Design review of an antibody Fv against PemK

The target was the growth inhibitor PemK from an Actinomycetes bacterium, possibly a single domain of the protein. The site covered a group of strands, the adjoining loops and a short helical stretch.

Target sequence: MIPRTGEIWWVEYGQPHPQQPALQRPALVISPAEPETWSYENLVTIPFTKRNRNKFSEVQIDPSSDTGLSMTSWAQCELVRSMPSNSFLHRMGYIDSESWHRIRWTVQSFLDFD

Starting design: VH: QVQLVQSGAEVKKPGSSVKVSCKASGGTFDDLSISWVRQAPGQGLEWMGWIRFTVGSANYAQKFQGRVIITADESSNTAYMELNSLKSEDTAVYYCAKIKFIPDYGDEMRLAILFDIWGQGTMVTVSS VL: DIVLTQTPLSLPVSLGDQASISCRSSQSLLFSDGKSFLHWYLQKPGQSPKLLIYKVSDRFSGVPDRFSGSGSGTDFTLKISRVEAEDLGVYFCSQNLSASSLTFGAGTKLELK

In silico complex, binder last:
């Protein structure tokens, strides 16, 4: 099964230099996981940070057993990014519906489609 | 209490292929990840690659790109490692190991990748 | 392409001795918070490897406290305060820089004199 919408995964976002540690983040999957309609090599993610930067583009997510987060995190909605399936390391959990709606609203507001 | 049981020893000729299986049992597997590591006689450990059963995609060590295929059957909790174009230098014990991920929420959020449970090993002998 | 260099390659001991095994990384494993992802495994004769120490100094479940790890950056040490017969075997250090860059040291064989 591919990573599904609303799941939170540890994702490897790349290695800036071959001799540096890879950049890894908890991230929310926002792309649809329609197995037969969509042949995905890549999935769309929103990475989390542990730093409160007090940005409107960042949505606070509290730790819980459902999310698998062990500390308060902020979804960096402006850093929406496509990642290949082999970058998904480990499933942590899934987002709650309240946080999902806040993230959706935030993403819509800065992508300026309406 | 998770156990990894591997397929039996194999004797192969140069130029052929080998496919080693690794079955996980004794636990509930909602996100199983298996790594393959080999050890030539009298030598150290050499990481080959790993796979997430949920995603079905593998990550490979550069040395083995193009020669090794790692797959998984989620329904049977079984991982496979296939090594092609065998040479005598491929004579080794091939281990599967379960990955344990340990998140670290330091300044650089990152994931430790550990091999906490190992299979018994599968001896593959490549000889004429 | 991180190379882990272990010294010595062979360490003859008597039971009850203190033992010390070195692992040196070709580049720093130091993260900005001072941590390093350097791990230790033991392979006893005729057995599969087993995890001993992770993240430099954390003992895995069931590992006796006579095993301790230390170090930072490029230099790491595994110590055994009092060697027992069950500690004999080959010790490997390991690191994970990325999901596609995992390496092991060549091993240090702990054996009786």
């Amino acid at each position: 099964m591919i990573p599904r919408t609303g799941e939170i995964w540890w994702v490897e976002y790349g290695q800036p230099h071959p001799q540096q540690p890879a950049l890894q983040r908890p991230a929310l999957v926002i792309s649809p996981a329609e197995p037969e309609t969509w042949s995905y090599e890549n999935l769309v993610t929103i990475p989390f940070t542990k730093r409160n930067r007090n940005k409107f583009s960042e949505v606070q997510i509290d730790p819980s057993s459902d999310t698998g987060l062990s500390m308060t995190s902020w979804a960096q909605c402006e850093l929406v990014r496509s990642m290949p399936s082999n970058s998904f390391l480990h499933r942590m959990g899934y987002i709650d519906s309240e946080s999902w709606h806040r993230i959706r609203w935030t993403v819509q507001s800065f992508l300026d489609f309406d | 209490q998770v156990q990894l049981v591997q397929s039996g020893a194999e004797v192969k000729k140069p130029g052929s292929s080998v496919k080693v299986s690794c079955k996980a049992s004794g636990g509930t597997f909602d996100d199983l990840s298996i790594s393959w590591v080999r050890q030539a006689p009298g030598q150290g450990l050499e990481w080959m690659g790993w796979i997430r059963f949920t995603v079905g995609s593998a990550n490979y060590a550069q040395k083995f790109q193009g020669r090794v295929i790692i797959t998984a059957d989620e329904s049977s909790n079984t991982a496979y490692m296939e090594l092609n174009s065998l040479k005598s230098e491929d004579t080794a014990v091939y281990y599967c190991a379960k990955i344990k991920f340990i998140p670290d929420y330091g300044d650089e959020m990152r994931l430790a990748i550990l091999f906490d449970i190992w299979g018994q090993g599968t001896m593959v002998t490549v000889s004429s | 392409d991180i190379v882990l260099t272990q010294t010595p390659l062979s360490l003859p001991v008597s039971l009850g001795d203190q033992a010390s095994i070195s692992c040196r990384s070709s580049q720093s494993l130091l993260f900005s918070d001072g941590k390093s992802f350097l791990h230790w495994y033991l392979q006893k004769p005729g057995q599969s490897p087993k995890l001993l120490i992770y993240k430099v100094s954390d003992r895995f479940s069931g590992v006796p406290d006579r095993f301790s790890g230390s170090g930072s950056g490029t230099d790491f040490t595994l110590k055994i305060s009092r060697v027992e017969a069950e500690d004999l075997g080959v010790y490997f250090c390991s690191q994970n820089l990325s999901a596609s860059s995992l390496t092991f040291g060549a091993g240090t064989k702990l054996e009786l004199k």

All structures and outcomes here were computed predictions, not measurements. Each round mutated the template, meaning the best design so far. Numbering is sequential along each chain shown. Binder residues are marked heavy or light, and unmarked residues belong to the target.

Round 1 combined heavy p.Ser57Arg/light p.Ser98His. The heavy serine had grazed target Ser85 and Asn86, and the light serine Glu12, Gln15 and Ala22. The pair was predicted to hurt binding and was dropped. No reliable bound structure emerged. Larger side chains may have lacked room, but neither mutation could be blamed individually.

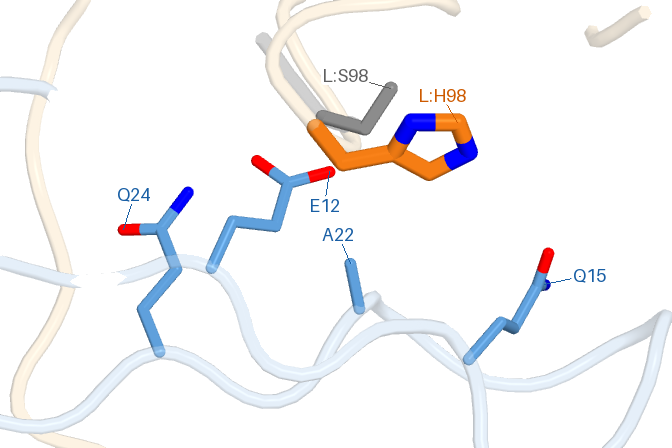
Light p.Ser98His, with the old side chain in gray, the new one in orange and target Glu12, Gln15, Ala22 and Gln24 in blue. These views use one predicted model apiece and draw its polar contacts as dashes; the description keeps to bonds found in a majority of the models.

Round 2 tried heavy p.Asp30Thr/light p.Ala99Val. The aspartate had only brushed Arg91, while the alanine lay against Leu89 and hydrogen-bonded to Glu12 through its backbone. In terms of predicted binding, this was a step backward, and the template stayed. The variant could not be placed with confidence. Crowding by the branched valine and the loss of a negative charge near Arg91 were both possible causes.

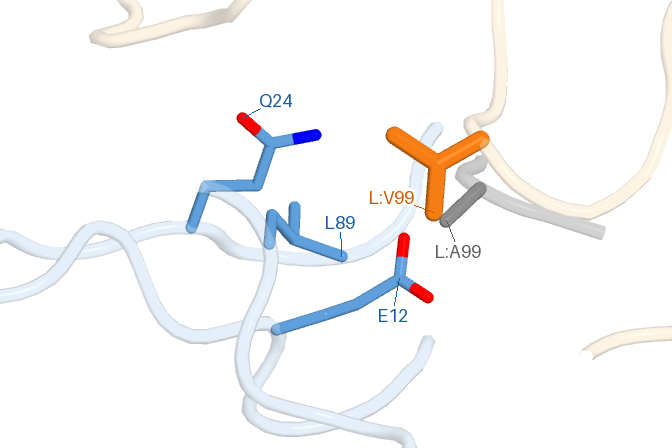
Light p.Ala99Val with target Glu12, Gln24 and Leu89.

Round 3 introduced light p.Leu97Trp in CDR-L3. The leucine had rested on the target loop at Gln19, Gln20 and Pro21, sharing a backbone hydrogen bond with Ala22. Computed against the template, the outcome was positive for binding, and the mutation was carried forward. Tryptophan kept the packing and hydrogen-bonded to the backbones of Pro18 and Gln20 instead of Ala22. Its broad ring and polar NH probably suited this loop. Elsewhere, heavy Asp30 gained a salt bridge with Arg91, and light Gln27 a hydrogen bond to the Pro18 backbone.

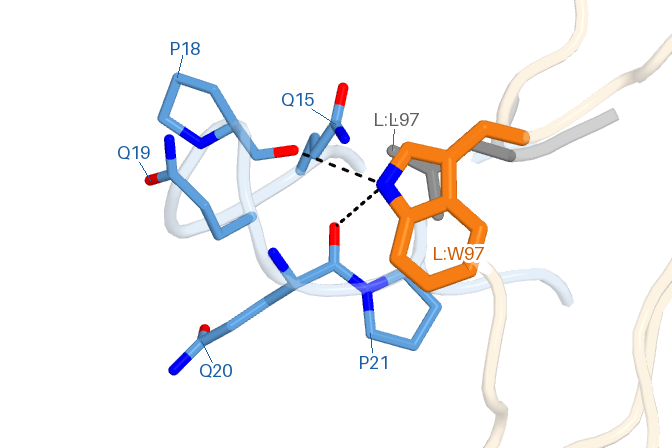
Light p.Leu97Trp with target Gln15 and Pro18 through Pro21.

Round 4 paired heavy p.Tyr105Phe/heavy p.Leu111Pro in CDR-H3. Both old residues had touched Trp10. The tyrosine also met Met71 and the leucine Leu89, and their backbones hydrogen-bonded to Lys50 and Gln24, respectively. The pair rendered the modelled binder far less sticky and was discarded. No dependable complex was obtained. Proline lacks an amide hydrogen and restricts the backbone, so it may have distorted the loop, although its effect was not isolated.

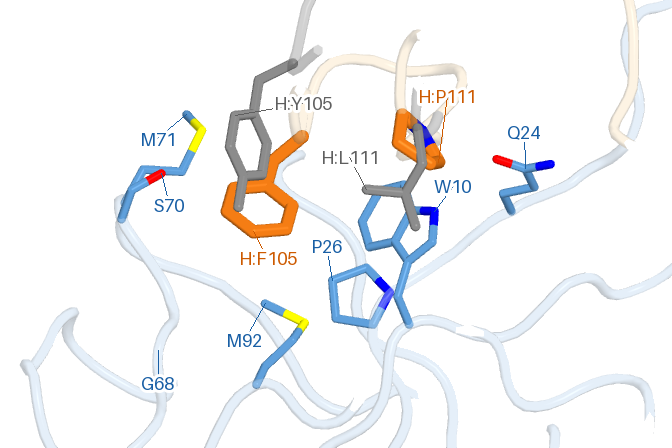
Heavy p.Tyr105Phe/heavy p.Leu111Pro with target residues including Trp10, Gln24 and Met71.

Round 5 turned to heavy p.Asp31Asn in CDR-H1, where aspartate had hydrogen-bonded to His90 and the Arg91 backbone. It was predicted to help binding and entered the template. Asparagine preserved both bonds and also packed against both residues, suggesting that a neutral amide settled in more easily than a charged carboxylate. The heavy Asp30 salt bridge was lost, and heavy Glu108 replaced heavy Arg110 against Pro21.

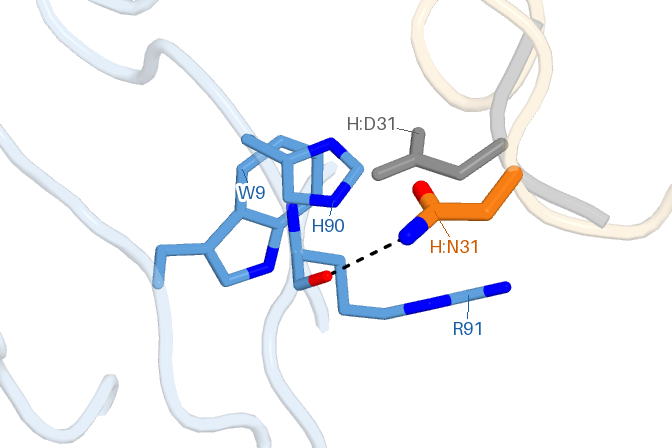
Heavy p.Asp31Asn with target Trp9, His90 and Arg91.

Round 6 tested heavy p.Leu111Tyr. The leucine had sat against Trp10 and Leu89, with its backbone bonded to Gln24. For predicted binding, this was a large step backward, and leucine stayed. There was no trustworthy structure to inspect. Together with round 4, the result suggested a snug hydrophobic site that suited leucine's size and shape.

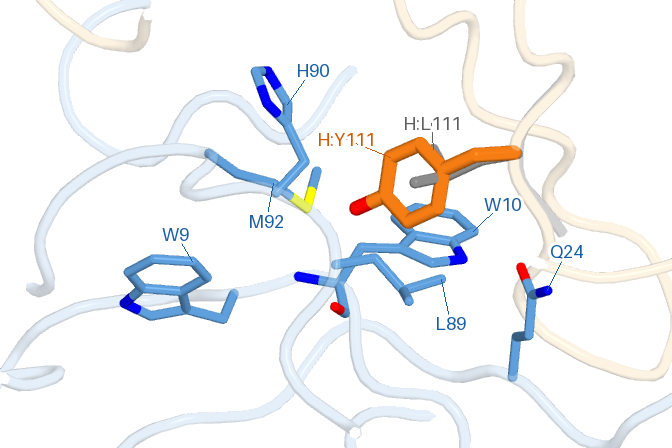
Heavy p.Leu111Tyr laid onto the template's pose, with target residues including Trp10, Gln24 and Leu89.

Round 7 made heavy p.Thr54Gln in CDR-H2, where threonine had only skimmed Met1, Ile2, Trp9 and Arg91. The computed outcome was essentially flat for binding, so the template was unchanged. Glutamine hydrogen-bonded to Glu7, Arg91 and the Ile2 backbone, and leaned on Trp9. The heavy Asp30 salt bridge returned, while heavy Arg110 lost its bond to the Ala22 backbone. The added bonds may merely have repaid the cost of removing water from polar groups.

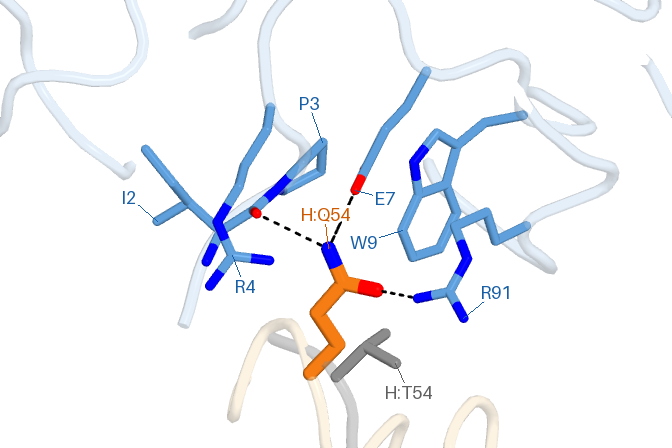
Heavy p.Thr54Gln with target residues including Ile2, Glu7, Trp9 and Arg91.

Round 8 combined heavy p.Gly106Met/light p.Gln27Lys. The glycine backbone had hydrogen-bonded to Lys50, and the glutamine had rested against Gln19. These mutations left the binder much less sticky in the prediction, and neither was kept. Its placement on the target was uncertain. CDR-H3 may have needed glycine's backbone freedom, but the new lysine could equally have been responsible.

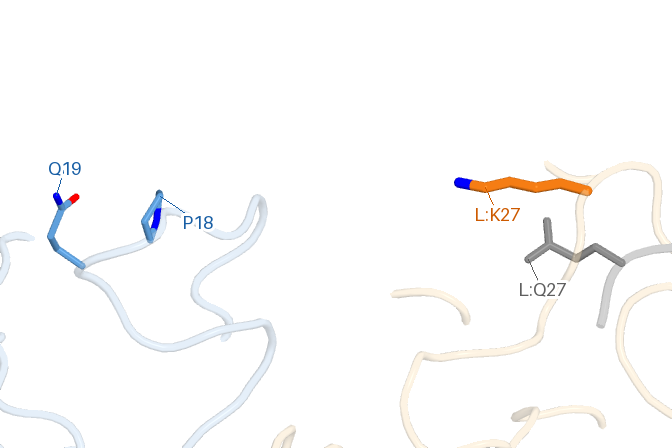
Light p.Gln27Lys with target Pro18 and Gln19.

Round 9 examined heavy p.Asn31Pro, replacing the asparagine that packed against and hydrogen-bonded to His90 and Arg91. It was predicted to hurt binding, and asparagine was retained. Proline made only glancing contact with those residues, and the loss of the hydrogen bonds and close packing was the likely cause. Heavy Asp30 also lost a backbone bond to Arg91. New backbone bonds from heavy Thr54 and heavy Val55 to Met1 apparently did not compensate.

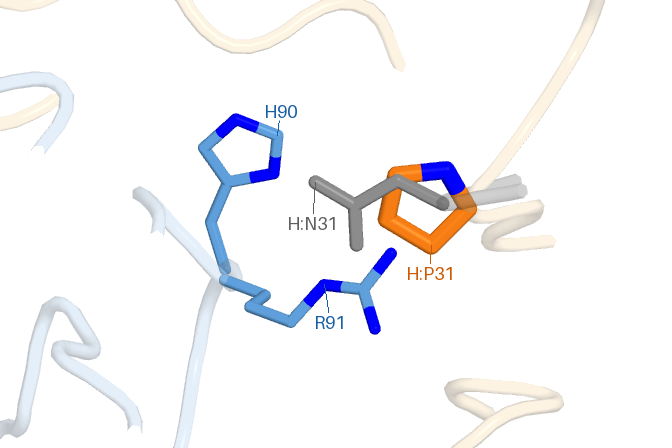
Heavy p.Asn31Pro with target His90 and Arg91.

Round 10 tried heavy p.Phe101Asn/light p.Trp97Leu. The phenylalanine had lain against His90, and the tryptophan had engaged the loop from Pro18 to Pro21. In terms of expected binding, the pair fell far behind the template and was set aside. No credible binding mode was found. Undoing round 3 probably explained part of the drop, and removing the ring beside His90 may have added to it.

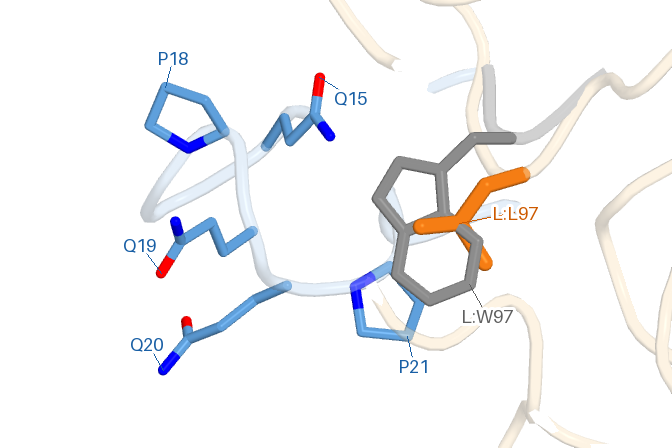
Light p.Trp97Leu laid onto the template's pose, with target Gln15 and Pro18 through Pro21.

Round 11 paired heavy p.Arg52Asn/heavy p.Pro103Glu. The arginine had hydrogen-bonded to the Phe88 backbone, and the proline had packed against Trp10. Computed against the template, the outcome was strongly positive for binding, and both mutations were carried forward. Asparagine settled against Trp9, while glutamate kept the Trp10 packing and added a hydrogen bond to it. Heavy Val55 reached Phe88, heavy Ser57 bonded to Ser85, and heavy Asp30 traded its backbone bond to Arg91 for a salt bridge. Light Trp97 lost its bond to Pro18, and heavy Glu108 left Pro21. The shorter asparagine may have let CDR-H2 sit closer, and glutamate may have satisfied the indole NH of Trp10, but their contributions could not be separated.

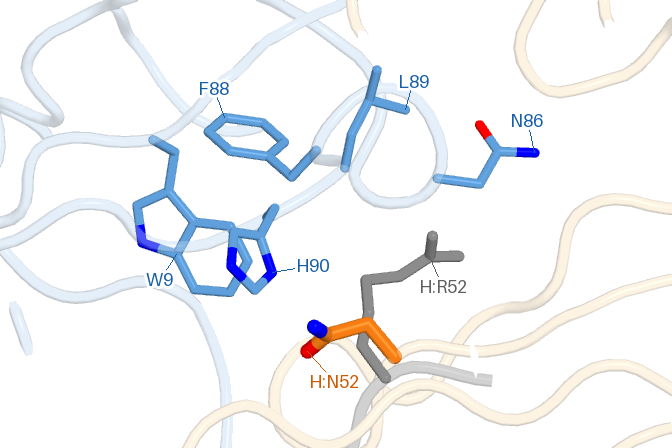
Heavy p.Arg52Asn with target residues including Trp9, Phe88 and Leu89.

Round 12 tested heavy p.Tyr105Gln. The tyrosine had touched Trp10 and Met71, with a backbone bond to Lys50. The mutation left the modelled binder about as sticky as before and was not adopted. Glutamine lay against Trp10, Leu69 and Ser70, hydrogen-bonding to Ser70 and the Gly68 backbone. Polar contacts seemingly stood in for the ring's packing, so an aromatic residue did not appear essential.

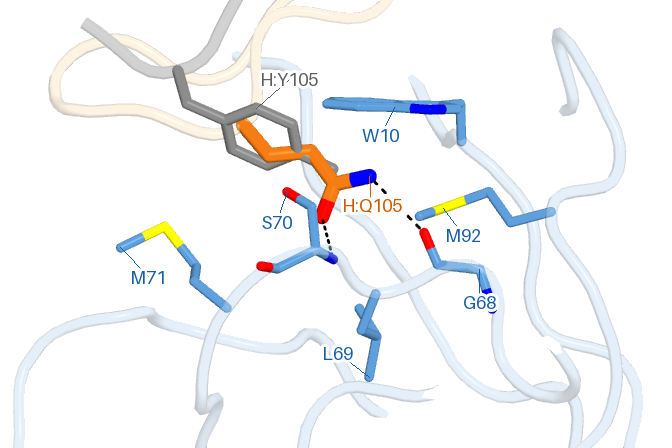
Heavy p.Tyr105Gln with target Trp10, Gly68 through Met71, and Met92.

Round 13 concerned light p.Ala99Tyr. The alanine had contacted Leu89 and made a backbone hydrogen bond to Glu12. The mutation was predicted to hurt binding, so alanine stayed. Tyrosine packed against both residues but lost the hydrogen bond. Packing also disappeared between heavy Met109 and Lys50, light Gln27 and Pro18, and light Phe31 and Pro21. The bulky ring probably shifted the interface, a reading consistent with the valine-containing pair in round 2.

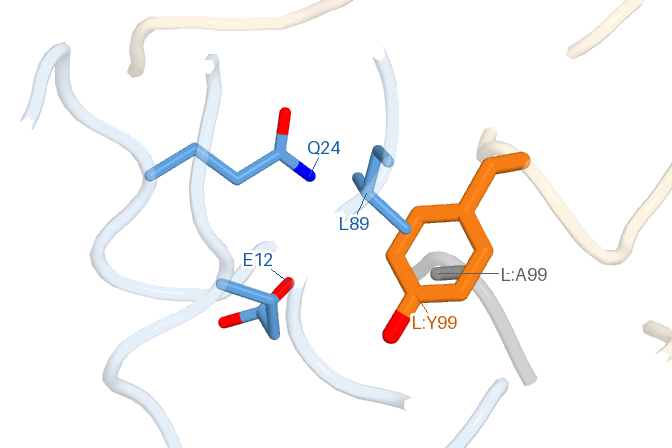
Light p.Ala99Tyr with target Glu12, Gln24 and Leu89.

Round 14 combined heavy p.Phe101Tyr/light p.Phe31Leu. The heavy phenylalanine had rested on His90 and the light one on Pro21. For predicted binding, this was neither a clear gain nor a clear loss, and the template stood. Both replacements kept those contacts, and tyrosine added a hydrogen bond to the Leu89 backbone. Light Trp97 rearranged its loop contacts, and heavy Val55 left Phe88, so small gains and losses may have cancelled.

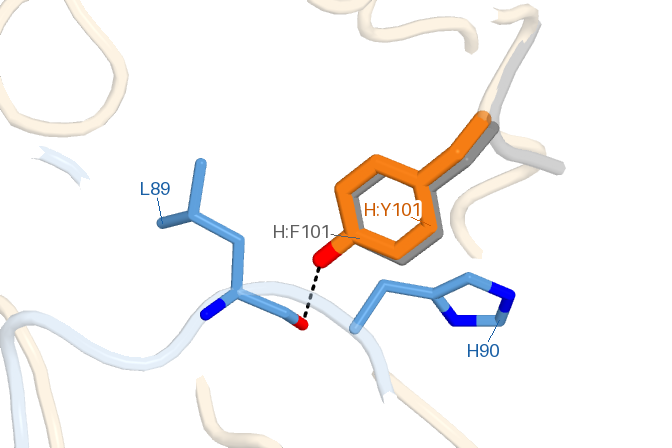
Heavy p.Phe101Tyr with target Leu89 and His90.

The best design was the round 11 template, carrying heavy p.Asp31Asn/heavy p.Arg52Asn/heavy p.Pro103Glu/light p.Leu97Trp. Its predicted binding was far better than that of the starting design, and its interface was modelled with confidence.

Final design: VH: QVQLVQSGAEVKKPGSSVKVSCKASGGTFDNLSISWVRQAPGQGLEWMGWINFTVGSANYAQKFQGRVIITADESSNTAYMELNSLKSEDTAVYYCAKIKFIEDYGDEMRLAILFDIWGQGTMVTVSS VL: DIVLTQTPLSLPVSLGDQASISCRSSQSLLFSDGKSFLHWYLQKPGQSPKLLIYKVSDRFSGVPDRFSGSGSGTDFTLKISRVEAEDLGVYFCSQNWSASSLTFGAGTKLELK

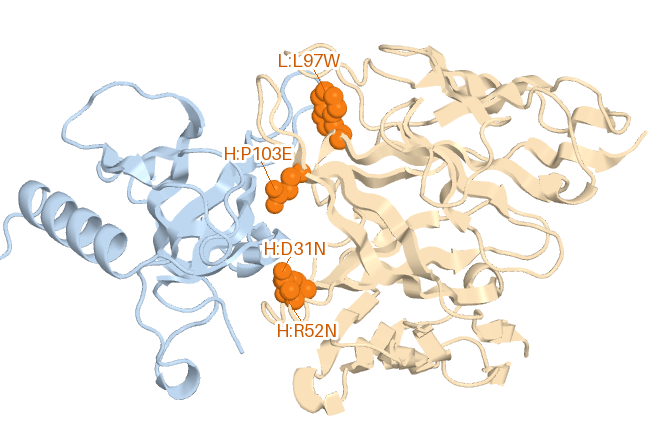
The whole final complex, with the target in pale blue, the binder in pale orange and the side chains that differ from the start as orange spheres.

The predictions favored a binder that covered target Trp10 and Leu89 with closely fitting side chains. Heavy Leu111 touched both, supported by heavy Met109 at Trp10 and by heavy Trp50 and a small light Ala99 at Leu89. They favored a neutral amide at heavy 31 for His90 and Arg91, tryptophan at light 97 for the loop around Pro21, and heavy Asn52 with heavy Glu103, as a pair, for Trp9 and Trp10. Either phenylalanine or tyrosine served at heavy 101. Glutamine at heavy 54 or heavy 105 was tolerated, as was leucine at light 31 alongside heavy Tyr101, but extra hydrogen bonds did not ensure a predicted gain.

The predictions argued against tyrosine at heavy 111 or light 99 and against proline at heavy 31. More tentatively, because these appeared only in pairs, they disfavored proline at heavy 111, valine at light 99, removing the ring at heavy 101, enlarging heavy Ser57 and light Ser98, and combining methionine at heavy 106 with lysine at light 27.